# Mutating a minibinder against SixA

The target is the phosphohistidine phosphatase SixA from Rhodospirillales.

Target sequence: MTLYLVQHGDALGKAQDPERPLSDKGLRDVRTMASFLAESGVRPRRIIHSGKTRAMETAMLLYEGIGDGVVEEIDIGLSPNDPTGPLKDLAESWDADIMVVGHLPFMGRMVAHLLGAESGPAPVAFEPGSVACLQMVEDGNWRIQWMIRPSLLQTLRNGT

Starting minibinder: MSVDEDAEIEVRRRVIREFFRQMRKNPNPSEPEFFRLFRERLEEALERLRRELEERKRRRGLR

Computed backbone of the complex, before any changes:
């Protein structure tokens, strides 16, 4: 079982647009990430998101590049301060790879929870559009396989 | 950032926004064929845009 945790792409502030859609930078970053993941063979059967415009737009951009199934809004809370237990239970009960698009600090807390931390600082440094890949091993223990930030990919995409 | 990249971003915004509205009205929003249609519609829109941009460049002698 492989779980992909995504922070939505960079979004406009409420003062610019109350719906906070992705910025031009956010759209570009997520599209670049989707292309990279496609070339790497990442193909989640399910992409779920929080229902916020910025998360939905991120999920649809990822679907464009790597999707092999459906995109769904999910009822479990993915808000910044929601508990992480329900998503862990879902991930451990599912028999297919899942990509989840949400928000900070939830995504950082989720990684910490999967690694067995009760509390503490987030073990990975998300930025908008980042993807963390975790794999469940036997007995429901999880390991980080990789984490990629869009800023790393911008350097590669400039052709150098 | 090029003008072509800005134009493609705006096409993606439009197609995603339109498709999201359709998805909310769909009685079976989890059907994989629904999302395959999204990909087809987006590819069509981007291809139309790219042809328009290439024609403008040809008329102006730009590359």
């Amino acid at each position: 079982m492989t779980l992909y945790l995504v922070q939505h792409g960079d979004a406009l502030g409420k003062a610019q647009d109350p719906e906070r859609p992705l910025s031009d930078k956010g759209l570009r970053d997520v599209r670049t990430m989707a292309s990279f993941l496609a070339e790497s063979g990442v193909r989640p059967r399910r992409i779920i998101h929080s229902g916020k415009t910025r998360a939905m737009e991120t999920a649809m951009l990822l679907y464009e590049g790597i999707g092999d199934g459906v995109v769904e809004e999910i009822d479990i809370g993915l808000s910044p301060n929601d508990p992480t237990g329900p998503l862990k239970d879902l991930a451990e009960s599912w028999d297919a790879d899942i990509m989840v698009v949400g928000h900070l600090p939830f995504m950082g807390r989720m990684v910490a929870h999967l690694l067995g931390a009760e509390s503490g600082p987030a073990p990975v440094a998300f930025e908008p559009g980042s993807v963390a890949c975790l794999q469940m091993v036997e007995d429901g223990n999880w390991r980080i396989q990789w984490m990629i930030r869009p800023s790393l990919l911008q350097t590669l995409r400039n052709g150098t | 950032m090029s003008v072509d990249e800005d134009a493609e971003i705006e096409v993606r915004r439009r197609v995603i926004r339109e498709f999201f509205r359709q998805m909310r009205k769909n009685p079976n929003p989890s059907e994989p064929e629904f999302f395959r249609l999204f990909r087809e519609r987006l590819e069509e829109a981007l291809e139309r845009l790219r042809r328009e941009l290439e024609e403008r460049k040809r008329r102006r002698g730009l590359r």

All structures and binding effects described here come from prediction rather than measurement.

## Step 1: R12E and F19M

On the binder's first helix, R12 forms a salt bridge with target E64 and lies against target R31, while F19 touches target M60. The double mutant ranks far worse than the starting design, which remains the template. It has no reliable pose, but a glutamate at 12 would plausibly repel E64.

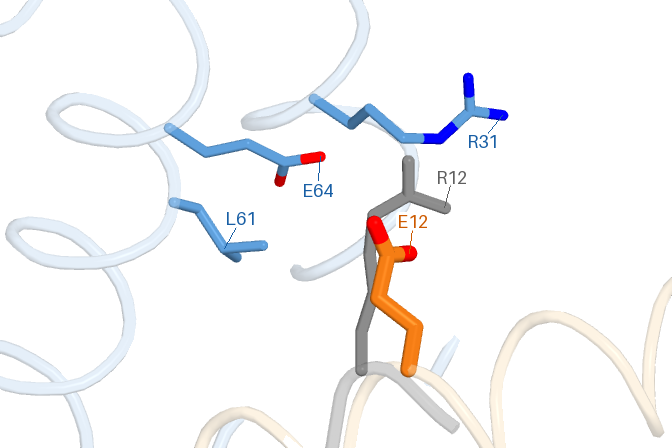
R12E overlaid on the earlier pose near target R31, L61 and E64, with the old side chain gray, the new one orange and target residues blue. Here and below, any dashes link polar atoms that lie close in one sampled model; the discussion ignores those that don't recur across predictions.

## Step 2: E31Q and P32T

At the start of the second helix, binder E31 grazes target V70 and binder P32 rests against it. The pair is predicted to be beneficial and enters the template.

Q31 hydrogen-bonds to target H49 and contacts V71 and E73, while T32 hydrogen-bonds to the target's V71 backbone. These bonds, and the removal of a negative charge near target glutamates, may explain the gain, though neither mutation is tested alone.

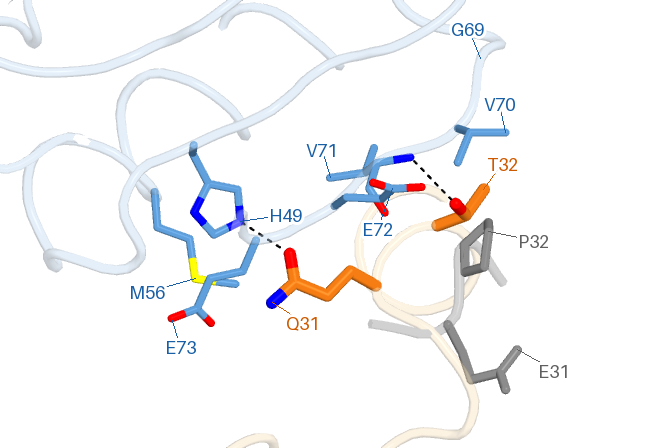
E31Q and P32T near target H49 and V70 to E73, with the old binder overlaid on the new pose.

## Step 3: R12F and F35L

Binder R12 pairs with target E64, and F35, on the second helix, sits among target M56, A59, M60, Y63 and V71. This variant is a much poorer predicted binder and is dropped. Its pose is uncertain; phenylalanine cannot keep the salt bridge, and leucine may underfill the hydrophobic patch.

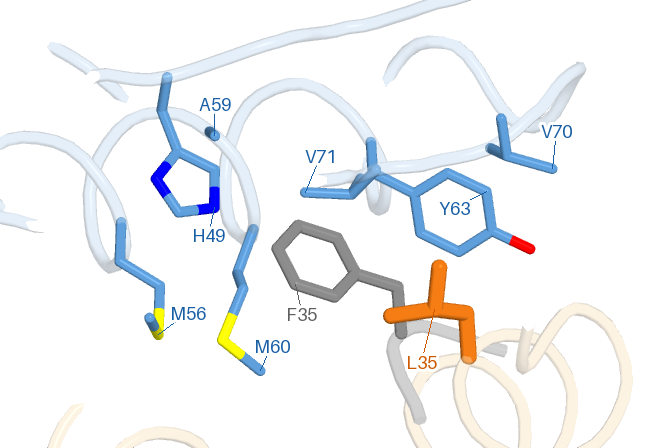
F35L among target M56, A59, M60, Y63 and V71.

## Step 4: R12Y and T32A

These mutations replace the binder arginine paired with target E64 and the threonine bonded to the target's V71 backbone. The result ranks worse, so the template stands.

Y12 lies against target R31 and L61, and A32 only brushes V71. Both polar links are gone, which a new salt bridge from binder E8 to target R31 apparently cannot offset.

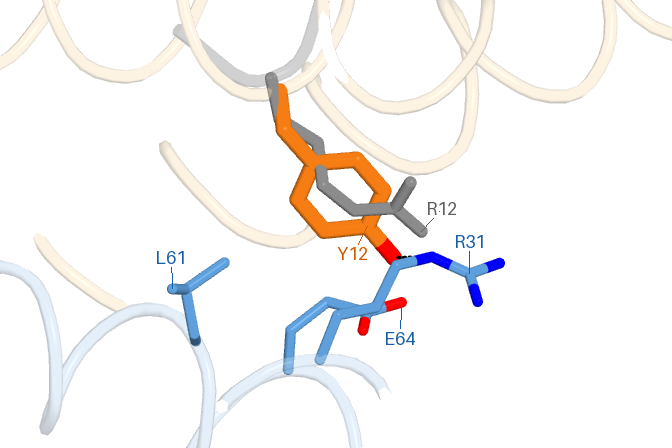
R12Y beside target R31, L61 and E64.

## Step 5: E5D and R39K

Binder E5, early in the first helix, has no lasting target contact. R39, on the second, lies against target Y63 and E64 and hydrogen-bonds to the backbone at Y63 and G67. The variant is a better predicted binder and becomes the template.

K39 keeps the positive charge and these contacts, except the Y63 hydrogen bond, while D5 just reaches target R31. The contacts do not explain the gain.

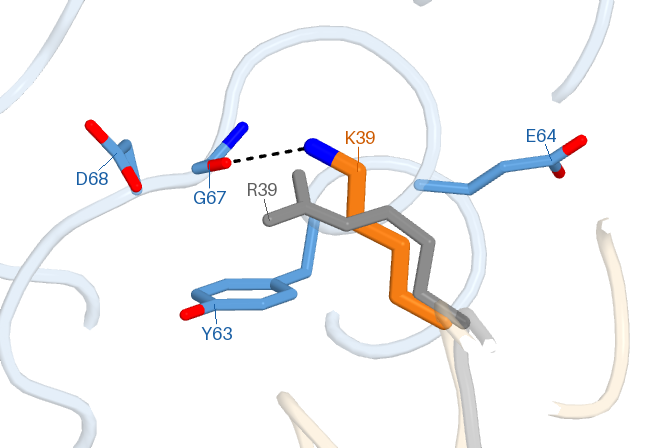
R39K near target Y63, E64, G67 and D68.

## Step 6: F35I and L46M

Binder F35 covers the target patch around M60, whereas L46, farther along the helix, skims target E64. Together the mutations are predicted to be strongly deleterious and are discarded. No dependable pose emerges; a branched isoleucine may be a poor substitute for the flat ring.

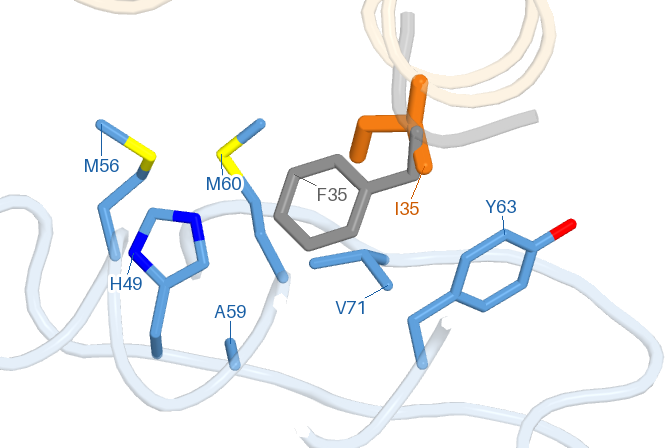
F35I facing target M56, A59, M60 and Y63.

## Step 7: R12Y and T32P

Binder R12 contacts target R31, L61 and E64, and T32 bonds to the target's V71 backbone. Against the template, this pair ranks far worse and is not kept.

Y12 again lacks the E64 salt bridge. P32 rests on target V70 without a hydrogen bond, and neighboring Q31 loses its bond to target H49. These losses seem to outweigh new salt bridges from binder D5 and E8 to target arginines.

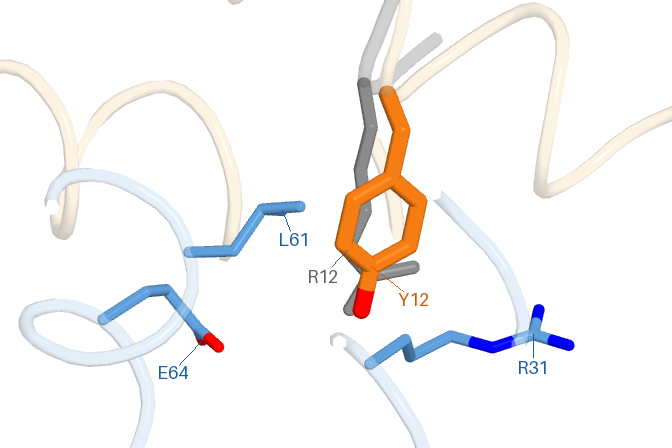
R12Y against target R31, L61 and E64.

## Step 8: M23Y and F35R

Binder M23, on the first helix, touches target M56, as does F35 within its broader patch. Predicted binding is much poorer, leaving the template unchanged. The model cannot place this variant reliably. Burying a charge at 35 is probably costly, and tyrosine could crowd M56.

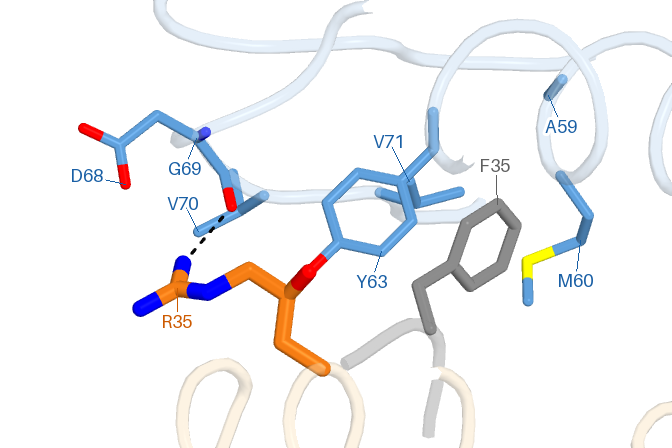
F35R near target A59, M60, Y63 and V71.

## Step 9: D6E and R36W

On the binder's first helix, D6 forms a salt bridge with target R28; on the second, R36 leans on target Y63. The combination ranks far worse and is set aside. With no trustworthy pose the cause is unclear, though tryptophan's bulk is a more drastic change than lengthening an acid.

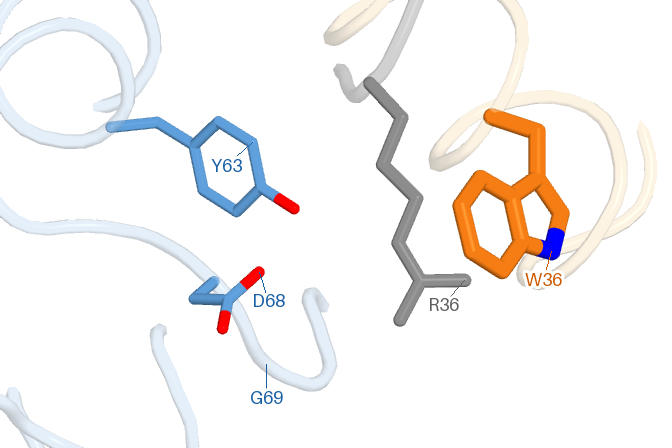
R36W overlaid on the earlier pose beside target Y63, D68 and G69.

## Step 10: R13L and F35Y

Binder R13, on the first helix, pairs with target D24 and lies against L27, while F35 occupies the patch around target M60. The prediction is strongly deleterious, so neither mutation is retained. The pose is unresolved, but leucine cannot pair with D24, and tyrosine's hydroxyl may be hard to bury.

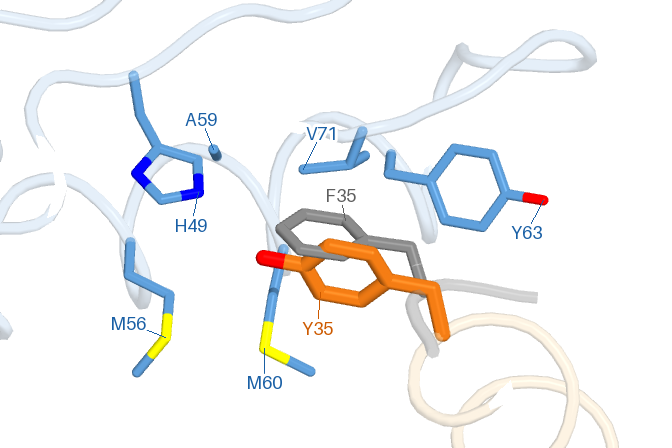
F35Y among target H49, M56, A59, M60 and Y63.

## Step 11: F34D and R36S

On the binder's second helix, F34 contacts target M56 and R36 contacts target Y63. This is a far poorer predicted binder than the template, which stays. No convincing pose is found. Both replacements probably give up packing, and aspartate brings a charge to a nonpolar surface.

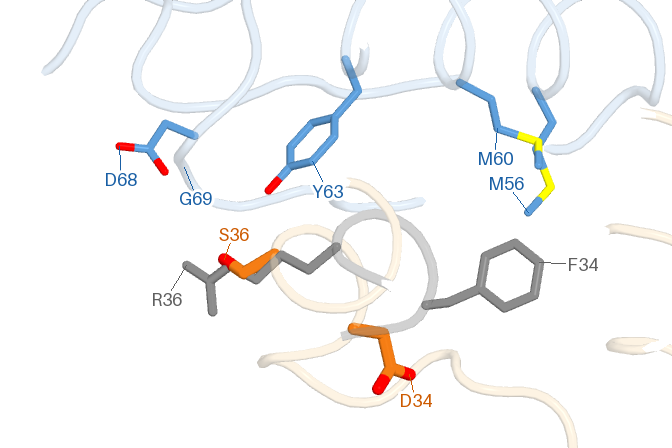
F34D and R36S overlaid on the earlier pose near target M56, M60 and Y63.

## Step 12: M1S and F19A

The binder's N-terminal M1 touches target R28, and F19 by now only grazes target M60. The variant ranks better and takes over as the template.

S1 makes no persistent contact, A19 stays at the fringe of M60, and binder D5 gains a salt bridge with target R31. That bridge may help, but neither mutation can be credited alone. Tolerance of alanine at 19 also suggests that R12E was the main problem in step 1.

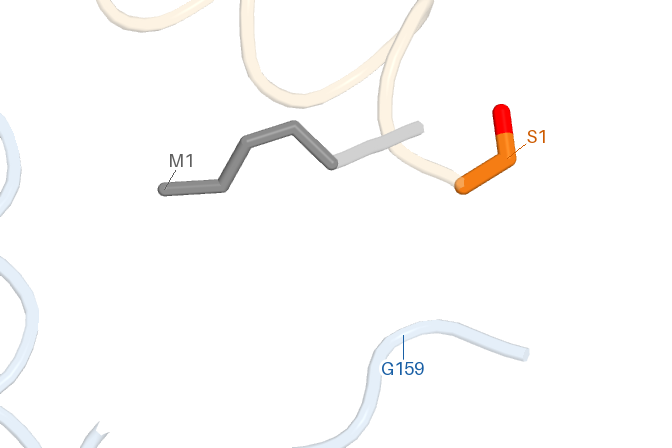
M1S near target G159, with the old binder overlaid on the new pose.

## Step 13: S1H and R13W

Binder S1 is largely free of the target, whereas R13 pairs with target D24, bonds to the L22 backbone and touches L27. The mutations are predicted to be highly deleterious and are rejected.

H1 stays unengaged. W13 touches target L22 and L27 and hydrogen-bonds to D24, probably a weak substitute for the charge pair. Binder D5 also loses target R31, and binder F34 loses target M56.

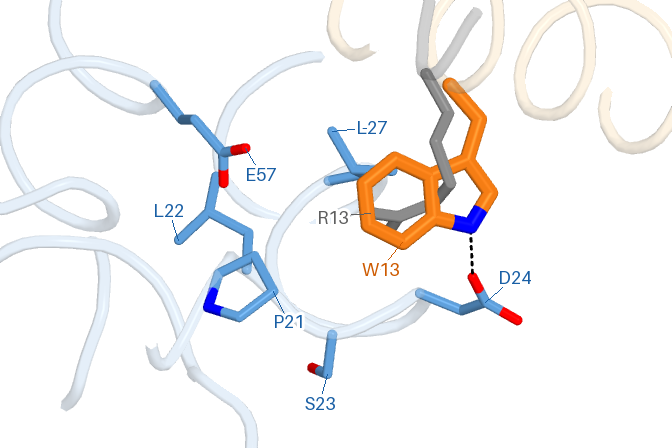
R13W beside target L22, D24 and L27.

## Step 14: F38L and L42E

One turn apart on the binder's second helix, F38 meets target M60 and L42 meets target E64. The template ranks far better than this variant and is retained. Although the new pose is unreliable, less coverage of M60 and repulsion from E64 are both plausible costs.

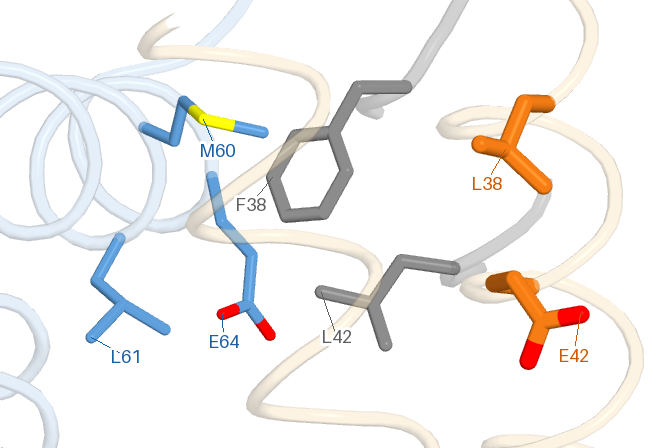
F38L and L42E overlaid on the earlier pose near target M60, L61 and E64.

## Step 15: R13L and K39E

Binder R13 holds target D24 and the L22 backbone; K39 lies along target Y63 and E64 and bonds to the G67 backbone. The outcome is a much poorer predicted binder, again discarded. No pose is well supported, but both mutations remove a positive charge near a target acid, and one adds a negative charge.

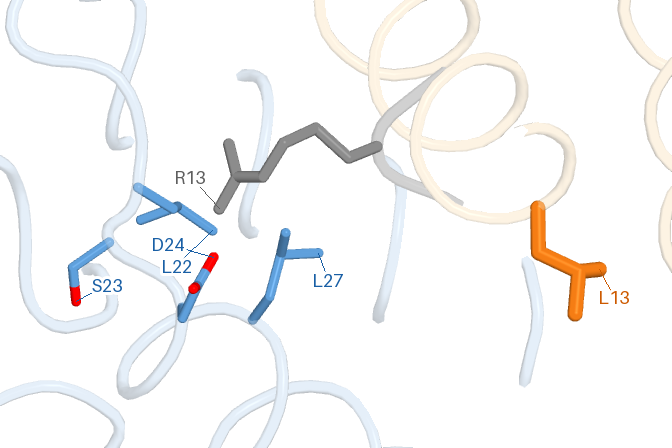
R13L overlaid on the earlier pose near target L22, S23, D24 and L27.

## Step 16: T32Q and K39N

In the current template, binder T32 only brushes target V70 and V71, while K39 contacts target Y63, E64 and G67. This pair ranks far worse and goes no further.

Q32 makes only glancing contacts. N39 keeps Y63 but loses E64 and G67, perhaps because it is short and neutral. The salt bridge from binder D5 to target R31 also disappears.

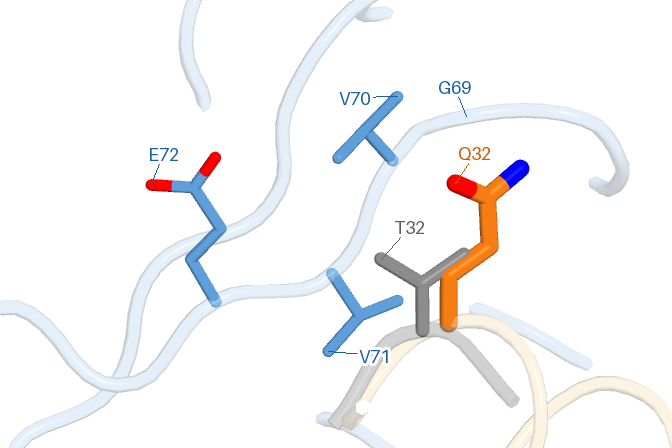
T32Q near target G69, V70, V71 and E72.

## Step 17: D5E and F35A

Binder D5 pairs with target R31, and F35 contacts target H49, M56, A59, M60 and Y63. The predicted effect is strongly deleterious, and the template holds.

E5 pairs with target R157 instead, and A35 touches only target Y63 and V71. Binder F20 loses target E57 and M60, and binder F34 loses target M56. Despite new polar contacts elsewhere, removing the ring appears to loosen the hydrophobic center.

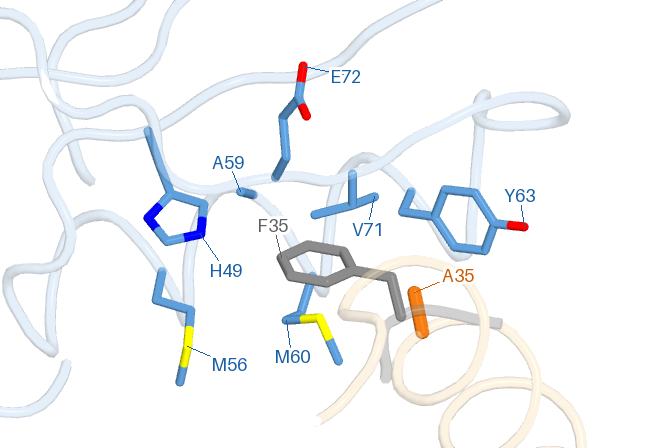
F35A facing target M56, A59, M60, Y63 and V71.

## Step 18: F35Y and F38W

Binder F35 and F38 share target M60, with F35 also covering the surrounding patch. The variant ranks far worse and is not adopted. Its placement is uncertain, but two enlarged rings may overcrowd this surface.

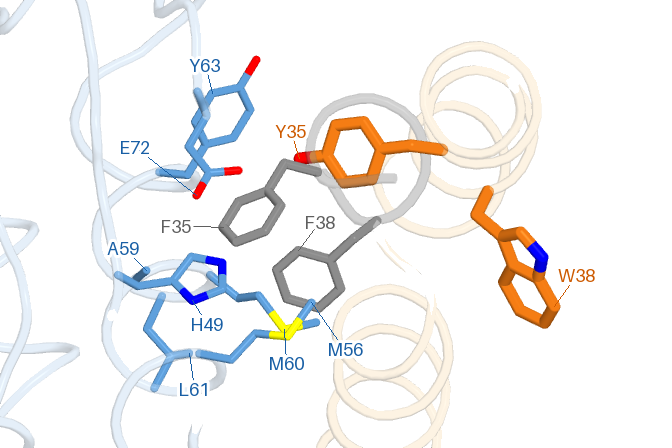
F35Y and F38W near target M56, A59, M60, L61 and Y63.

## What the predictions favor

The best design is the template from step 12, carrying M1S, E5D, F19A, E31Q, P32T and R39K. It ranks far better than the start, and its interface is predicted with confidence.

Final minibinder: SSVDDDAEIEVRRRVIREAFRQMRKNPNPSQTEFFRLFKERLEEALERLRRELEERKRRRGLR

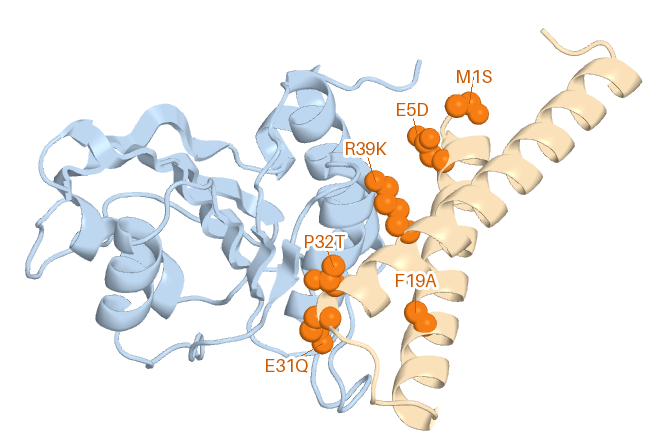
The final complex, with the target pale blue, the binder pale orange and side chains that differ from the start as orange spheres.

The predictions favor a hydrophobic center over target M56, A59, M60, L61 and Y63, supplied by binder I16, F20, M23, F34, F35 and F38. Phenylalanine at 35 looks especially important: every variant replacing it ranks far worse, although each carries a second mutation. Positions 1 and 19 can be small.

Around this center, the predictions favor complementary charges: binder R12 with target E64, R13 with target D24, and D5 and D6 with target R31 and R28. They also favor a long basic side chain at binder 39, near target E64 and the G67 backbone, and the polar binder pair Q31 and T32 near target H49 and V71. Binder I9, R36 and L42 add packing against target L27, Y63 and E64, respectively.

The changes to avoid, as far as paired mutations reveal, are acids facing target E64, uncharged replacements for binder R12 or R13, and shrinking, enlarging or charging the phenylalanines at binder 34, 35 and 38.